# Designing a minibinder against a CopG family protein

Our target is a CopG family ribbon-helix-helix protein from Pseudomonadota: MHFVAVIDKEPGSAFGIRFPEAPGCFSAADSFEDILPNAVEALALYFEDGEEAEPRGLEAVREEVAQDVAAGAFLMLVPHVPERRRTVRVNLSLDKGLLDTLDEAARMRGMTRSAFVARAAAREIRDPAG

We start from this 88-residue minibinder: SELERAKEILREIREAFPEAYEDAEEEVEAIDTIIRRLDSGDFTAEDMYKAARLLRDVPPEYRKLAKELLRLLWELLQAMKKARAAAQ

The predicted pose of the binder on its target:
């Protein structure tokens, strides 16, 4: 199942992400590469609360947002990938050197900080080396 | 009004962050900034997207309220952009 995202960018701003087929579903991205992952995440969170929305189709949405497209917005088909686990926000205090090294390792693997930490923690839980 | 409803929701969520999280000062300051920019009419697309990022982290019981807020903020942004264009 795919929903249509409308992507826009104003000067000095991040990429804006919104879903005409899912009112109230908004996200943003600092780079083009982050648009799709952030859009997928936003859509998954949108439906976690029992929201019921159906795709109307690319042509219908394109007609609805024709003015935005004329002004420079573009459209992207975003798969709805239901999230089976809840992600919660936590605050951590870490050594700066460790954090910098961790971030570089995550970047080299094409992972976010959170994904790297979650994988490392899950691995340590399954197979403690100590 | 939409403005007053949006500010009401912002104040409620403002209280929710320090109740749910130990180090929520940045979120509280971000919400206060959004309220000030709504009141001054200086609310921008960048502010909208900062709100969207901030509200991704609301406690789960506030997620429906956050979706209502984001819809209201979007409508307010469109109205302000229209008003600015008419003033040129």

The binder's third and fourth helices face the target's strands around Phe26, with acidic target residues nearby, including Asp8, Asp30, Asp49 and Glu51. Every structure and binding outcome here is computed, not measured. Substitutions are always in the binder, and each mutant is compared with the parent sequence, our best design so far.

## 1. p.Glu46Asp and p.Tyr49Ile

Glu46 grazes target Gly12 and Ser13; Tyr49 hydrogen-bonds to target Asp8 and rests on Gly16 and Ala28. The pair greatly weakens predicted binding. No reliable pose emerges, so losing the aromatic ring is only a suspect.

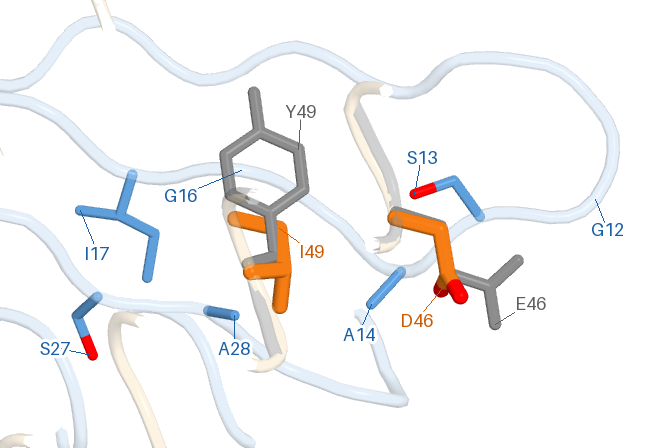
p.Tyr49Ile and p.Glu46Asp overlaid on the parent pose near target Gly12, Gly16 and Ala28, with old side chains gray, new ones orange and target residues blue. Here and below, any dashes link polar atoms that lie close in one sampled model; the discussion ignores those that don't recur across predictions.

## 2. p.Arg63Ser and p.Lys67Asn

Arg63 forms a salt bridge with target Glu48; Lys67 bridges target Asp49 and Glu51. This mutant ends up binding far worse in the model. Its placement is uncertain, but removing two positive charges beside an acidic patch is a plausible cause.

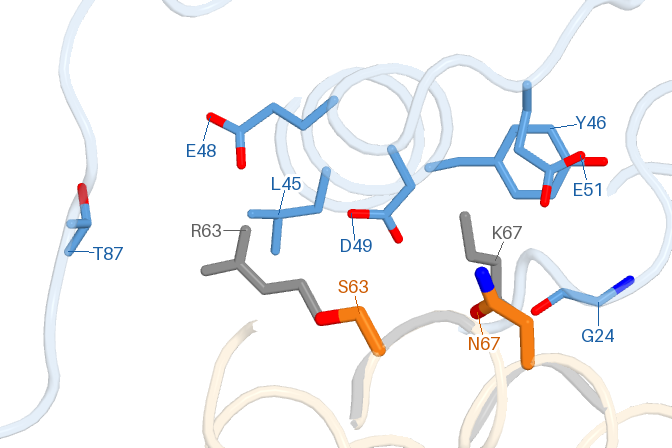
p.Lys67Asn and p.Arg63Ser overlaid on the parent pose near target Glu48, Asp49 and Glu51.

## 3. p.Ala30Ile, p.Tyr49Arg, p.Ala52Ile and p.Trp74Tyr

Ala30 has no steady contact, Tyr49 reaches target Asp8, and Ala52 and Trp74 touch target Phe26. The combined change hurts predicted binding. The pose shifts: Arg49 turns to target Asn38 and Glu41, Ile52 meets Ser27, and Tyr74 hydrogen-bonds to Asp8. We cannot single out a culprit.

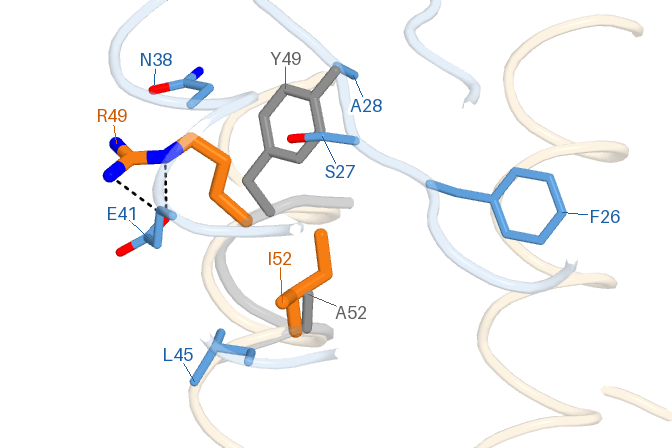
p.Tyr49Arg and p.Ala52Ile near target Ser27, Asn38 and Glu41, with the parent overlaid on the new pose.

## 4. p.Leu70His

Leu70 sits against target Phe26. Histidine probably impairs binding, the model says. It keeps that contact and hydrogen-bonds to the backbone of target Gly24, but a polar ring may suit this hydrophobic spot less well.

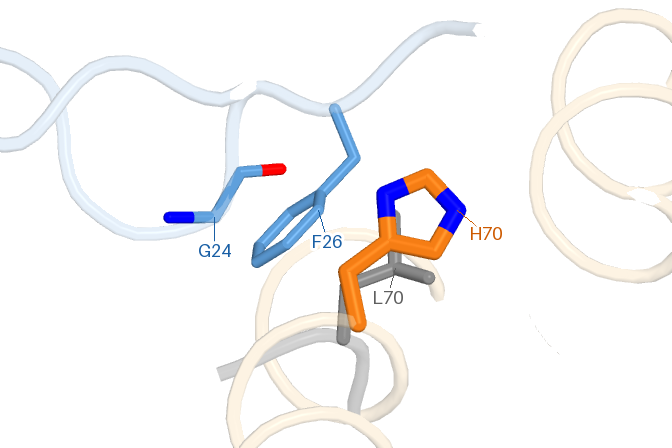
p.Leu70His beside target Gly24 and Phe26.

## 5. p.Tyr21Lys

Tyr21, in a binder loop, just brushes target Arg89. The substitution produces essentially unaltered predicted binding. Lysine finds no lasting partner, suggesting this position contributes little. We still keep the starting design.

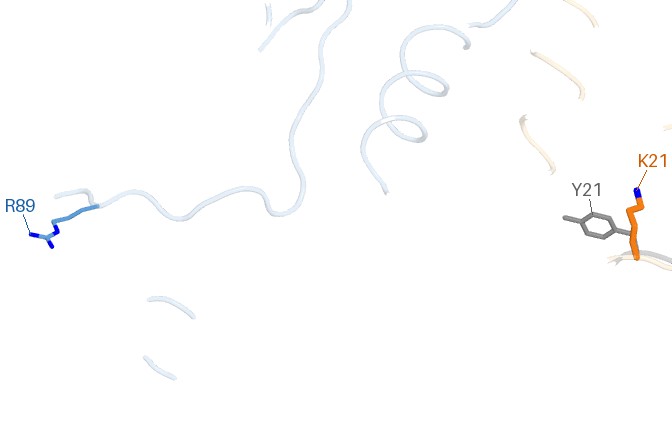
p.Tyr21Lys near target Arg89.

## 6. p.Ala45Asp and p.Ala52Met

Ala45 touches target Glu10, and Ala52 touches target Phe26. These substitutions sharply weaken predicted binding, leaving no trustworthy pose. Aspartate may repel the target's acids, or methionine may crowd Phe26.

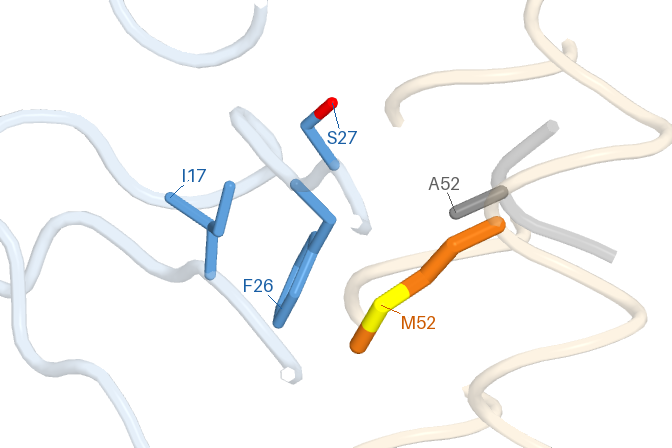
p.Ala52Met near target Ile17, Phe26 and Ser27.

## 7. p.Arg56Ser

Arg56 pairs with target Glu41 and lies against Leu45. With serine, the binder ends up binding worse in the prediction. Both contacts vanish, presumably because serine is too short to reach.

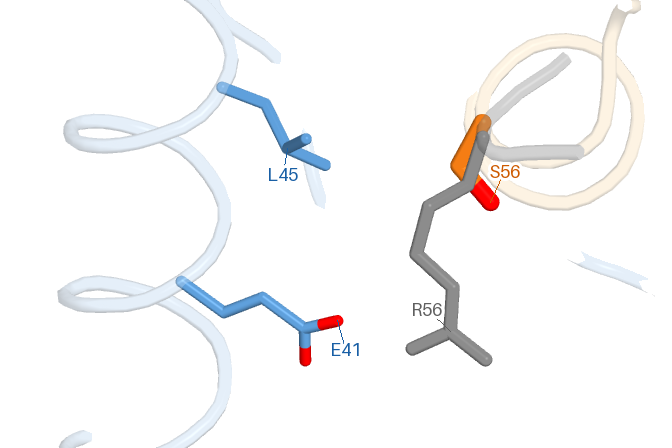
p.Arg56Ser near target Glu41 and Leu45.

## 8. p.Ala45Ile, p.Glu46Asp, p.Tyr49Gln and p.Arg56Ala

The original residues touch target Glu10, Gly12, Asp8 and Glu41, respectively, among others. This change badly hurts predicted binding, and the model cannot place the binder confidently. Losing both the ring at 49 and the reach at 56 may contribute.

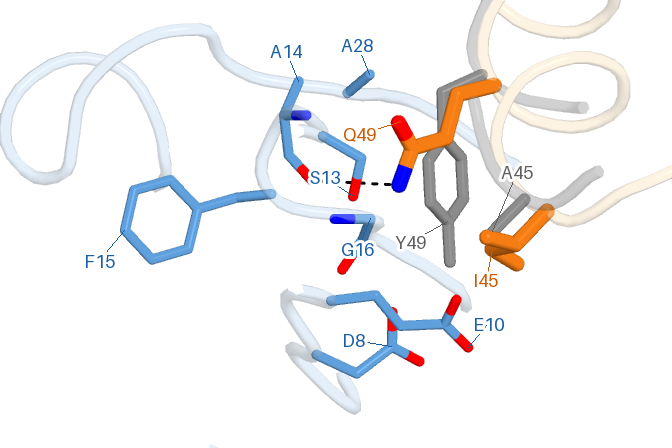
p.Tyr49Gln and p.Ala45Ile near target Asp8, Glu10 and Gly16.

## 9. p.Ala45Lys

Ala45 touches only target Glu10. By the model's estimate, lysine probably improves binding. It keeps that contact and forms a salt bridge with target Asp8, while Tyr49 gives up its hydrogen bond there. Positive charge seems to suit this acidic corner. This mutant becomes the parent sequence.

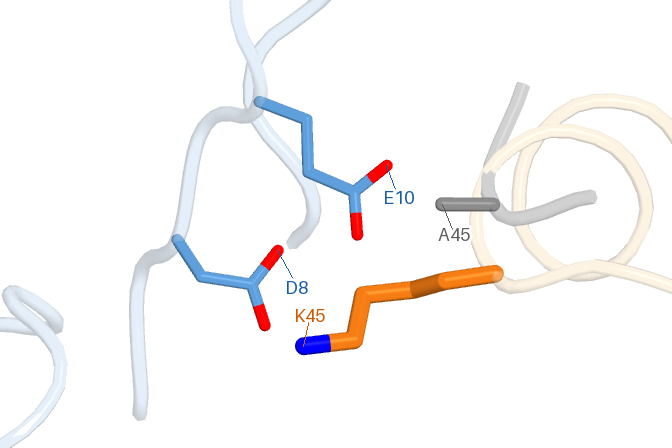
p.Ala45Lys beside target Asp8 and Glu10.

## 10. p.Tyr49Trp and p.Arg56Met

Tyr49 now rests on target Gly16 and Ile17, and Arg56 pairs with target Glu41. Together, the substitutions produce tighter predicted binding. Trp49 covers target Asp8 and Gly16; Met56 lies along Glu41, Ala42 and Leu45. Added nonpolar packing may outweigh the lost salt bridge, though neither earns credit alone. We carry both forward.

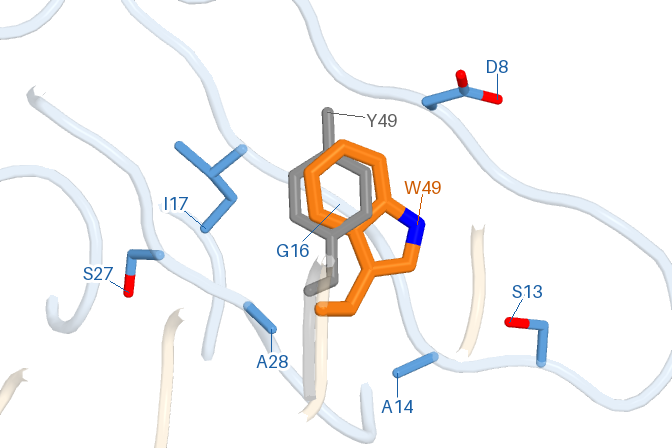
p.Tyr49Trp near target Asp8, Gly16 and Ile17.

## 11. p.Arg53Gln and p.Arg63Lys

Arg53 forms a salt bridge with target Asp30, and Arg63 with target Glu48 and Asp49. The pair weakens predicted binding. Gln53 hydrogen-bonds to Asp30, and Lys63 makes no steady contact. The lost ion pairs likely matter.

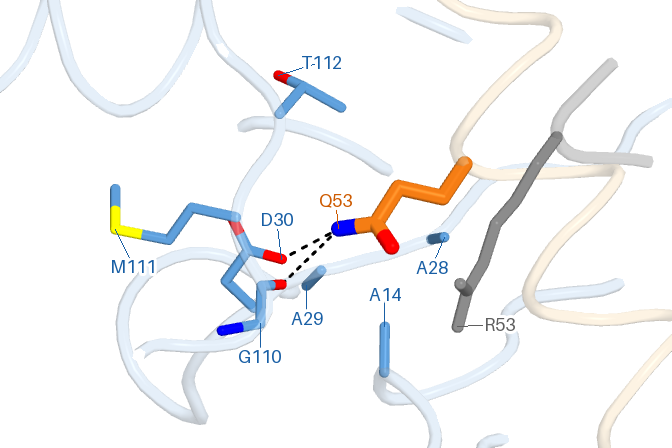
p.Arg53Gln near target Ala14, Ala28 and Asp30.

## 12. p.Lys67Tyr

Lys67 hydrogen-bonds to the backbone of target Tyr46 and bridges Asp49 and Glu51. The mutant ends up binding much worse in the model. Tyrosine touches all three and hydrogen-bonds to Asp49, but is uncharged. That points to positive charge as what this position needs.

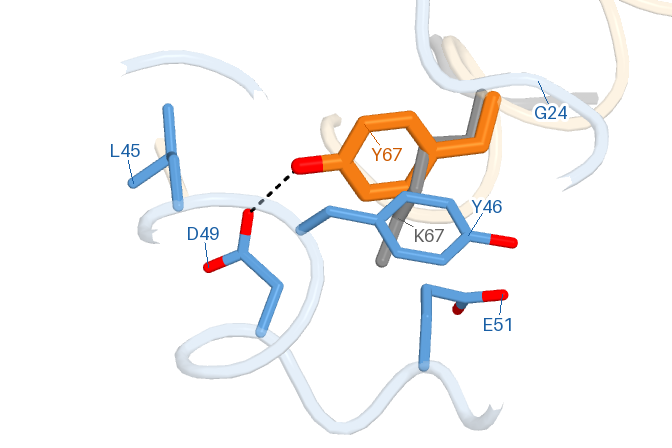
p.Lys67Tyr beside target Tyr46, Asp49 and Glu51.

## 13. p.Lys67Leu and p.Leu70Tyr

Lys67 pairs with those same acids, and Leu70 meets target Phe26. The double change severely hurts predicted binding, and no dependable pose remains. This fits a need for charge at 67, although tyrosine at 70 may share the blame.

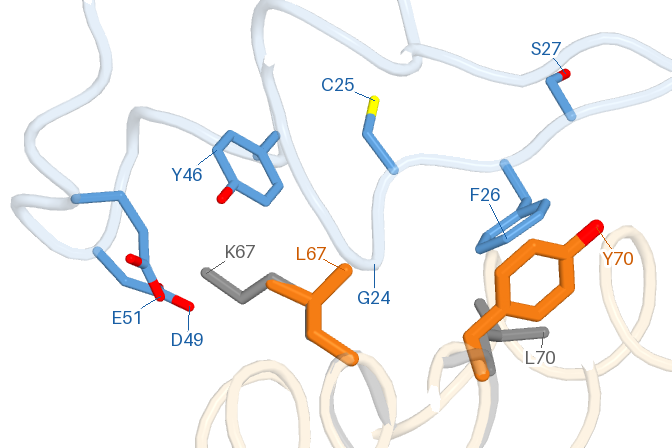
p.Lys67Leu and p.Leu70Tyr overlaid on the parent pose near target Phe26, Asp49 and Glu51.

## 14. p.Glu46Thr, p.Met48Phe, p.Ala52Val and p.Lys81Glu

Glu46 skims target Gly12 and Ser13, Met48 and Ala52 touch target Phe26, and Lys81 now has no steady partner. The set probably improves binding, according to the model. The pose shifts, Thr46 hydrogen-bonds to target Glu10, and Phe48 and Val52 press against Phe26; Glu81 stays free. A snugger fit around Phe26 may help, but the contributions are inseparable. All four enter the parent sequence.

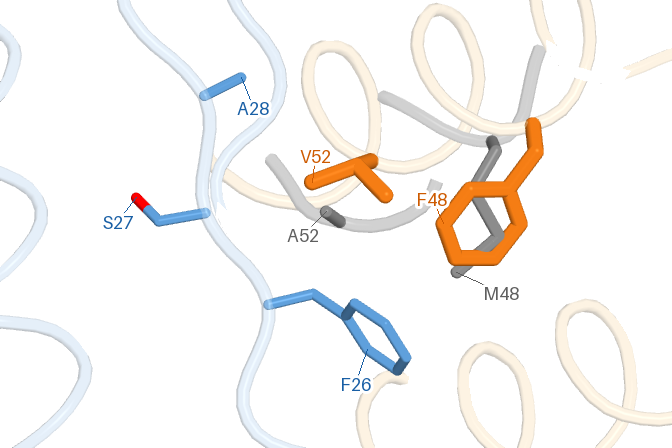
p.Ala52Val and p.Met48Phe beside target Phe26, Ser27 and Ala28.

## 15. p.Arg71Gln

Arg71 touches target Gly24 and pairs with Glu51. Glutamine produces weaker predicted binding. It meets target Pro23 and hydrogen-bonds to the Gly24 backbone, which apparently cannot replace the salt bridge.

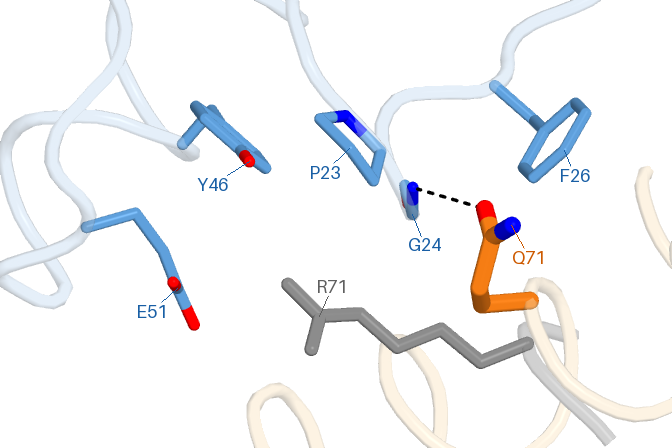
p.Arg71Gln near target Pro23, Gly24 and Glu51.

## 16. p.Trp49Arg

Trp49 now spans target Gly16, Ile17, Arg18 and Phe26. Arginine drastically weakens predicted binding. The pose shifts, and Arg49 pairs with target Asp8 and hydrogen-bonds to the Ala14 backbone. Glycine leaves room for a flat ring against the strand, and that packing seems worth more than these polar contacts.

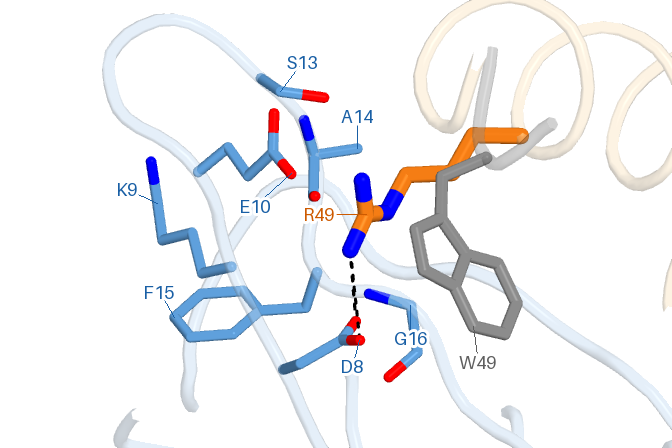
p.Trp49Arg near target Asp8, Ala14 and Gly16.

## 17. p.Phe48Met and p.Met56Arg

Phe48 lies against target Phe26, and Met56 against target Ala28. With both reverted, the binder ends up binding worse in the prediction. Met48 still touches Phe26; Arg56 regains target Glu41 but approaches the like charge of target Arg89. Either repulsion or the lost ring could be responsible.

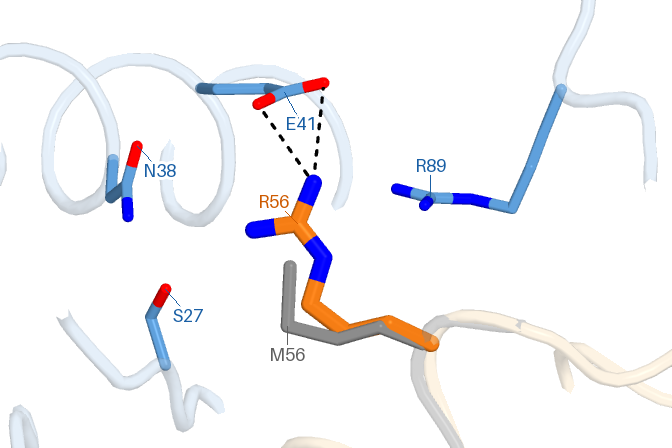
p.Met56Arg near target Glu41 and Arg89, with the parent overlaid on the new pose.

## What this target wants

Our best design is mutant 14, predicted to bind far better than the start: SELERAKEILREIREAFPEAYEDAEEEVEAIDTIIRRLDSGDFTKTDFWKAVRLLMDVPPEYRKLAKELLRLLWELLQAMEKARAAAQ

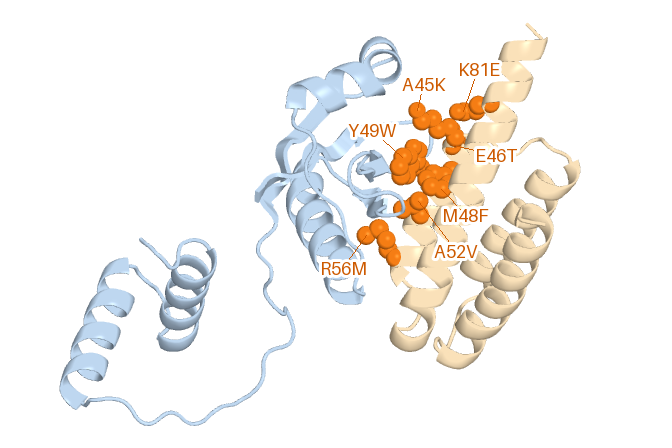
The final complex, with the target pale blue, the binder pale orange and side chains that differ from the start as orange spheres.

It carries p.Ala45Lys, p.Glu46Thr, p.Met48Phe, p.Tyr49Trp, p.Ala52Val, p.Arg56Met and p.Lys81Glu.

The predictions favor a hydrophobic center. Binder Phe48, Val52, Leu70 and Trp74 gather around target Phe26, Trp49 lays a broad ring over Gly16 to Arg18, and Met56 reaches Ala28. The choices at 48, 52 and 56, like Thr46 with its hydrogen bond to target Glu10, gain support only in combinations.

Around that center, they favor long, positive side chains: Lys45 for target Asp8, Arg53 for Asp30, Lys67 for Asp49 and Glu51, and Arg71 for Glu51.

They disfavor neutralizing position 67 or 71, trading the ring at 49 for arginine, putting histidine at 70, or shortening 56 to serine. On this surface, a new hydrogen bond does not appear to repay the loss of a well-placed charge or of hydrophobic packing.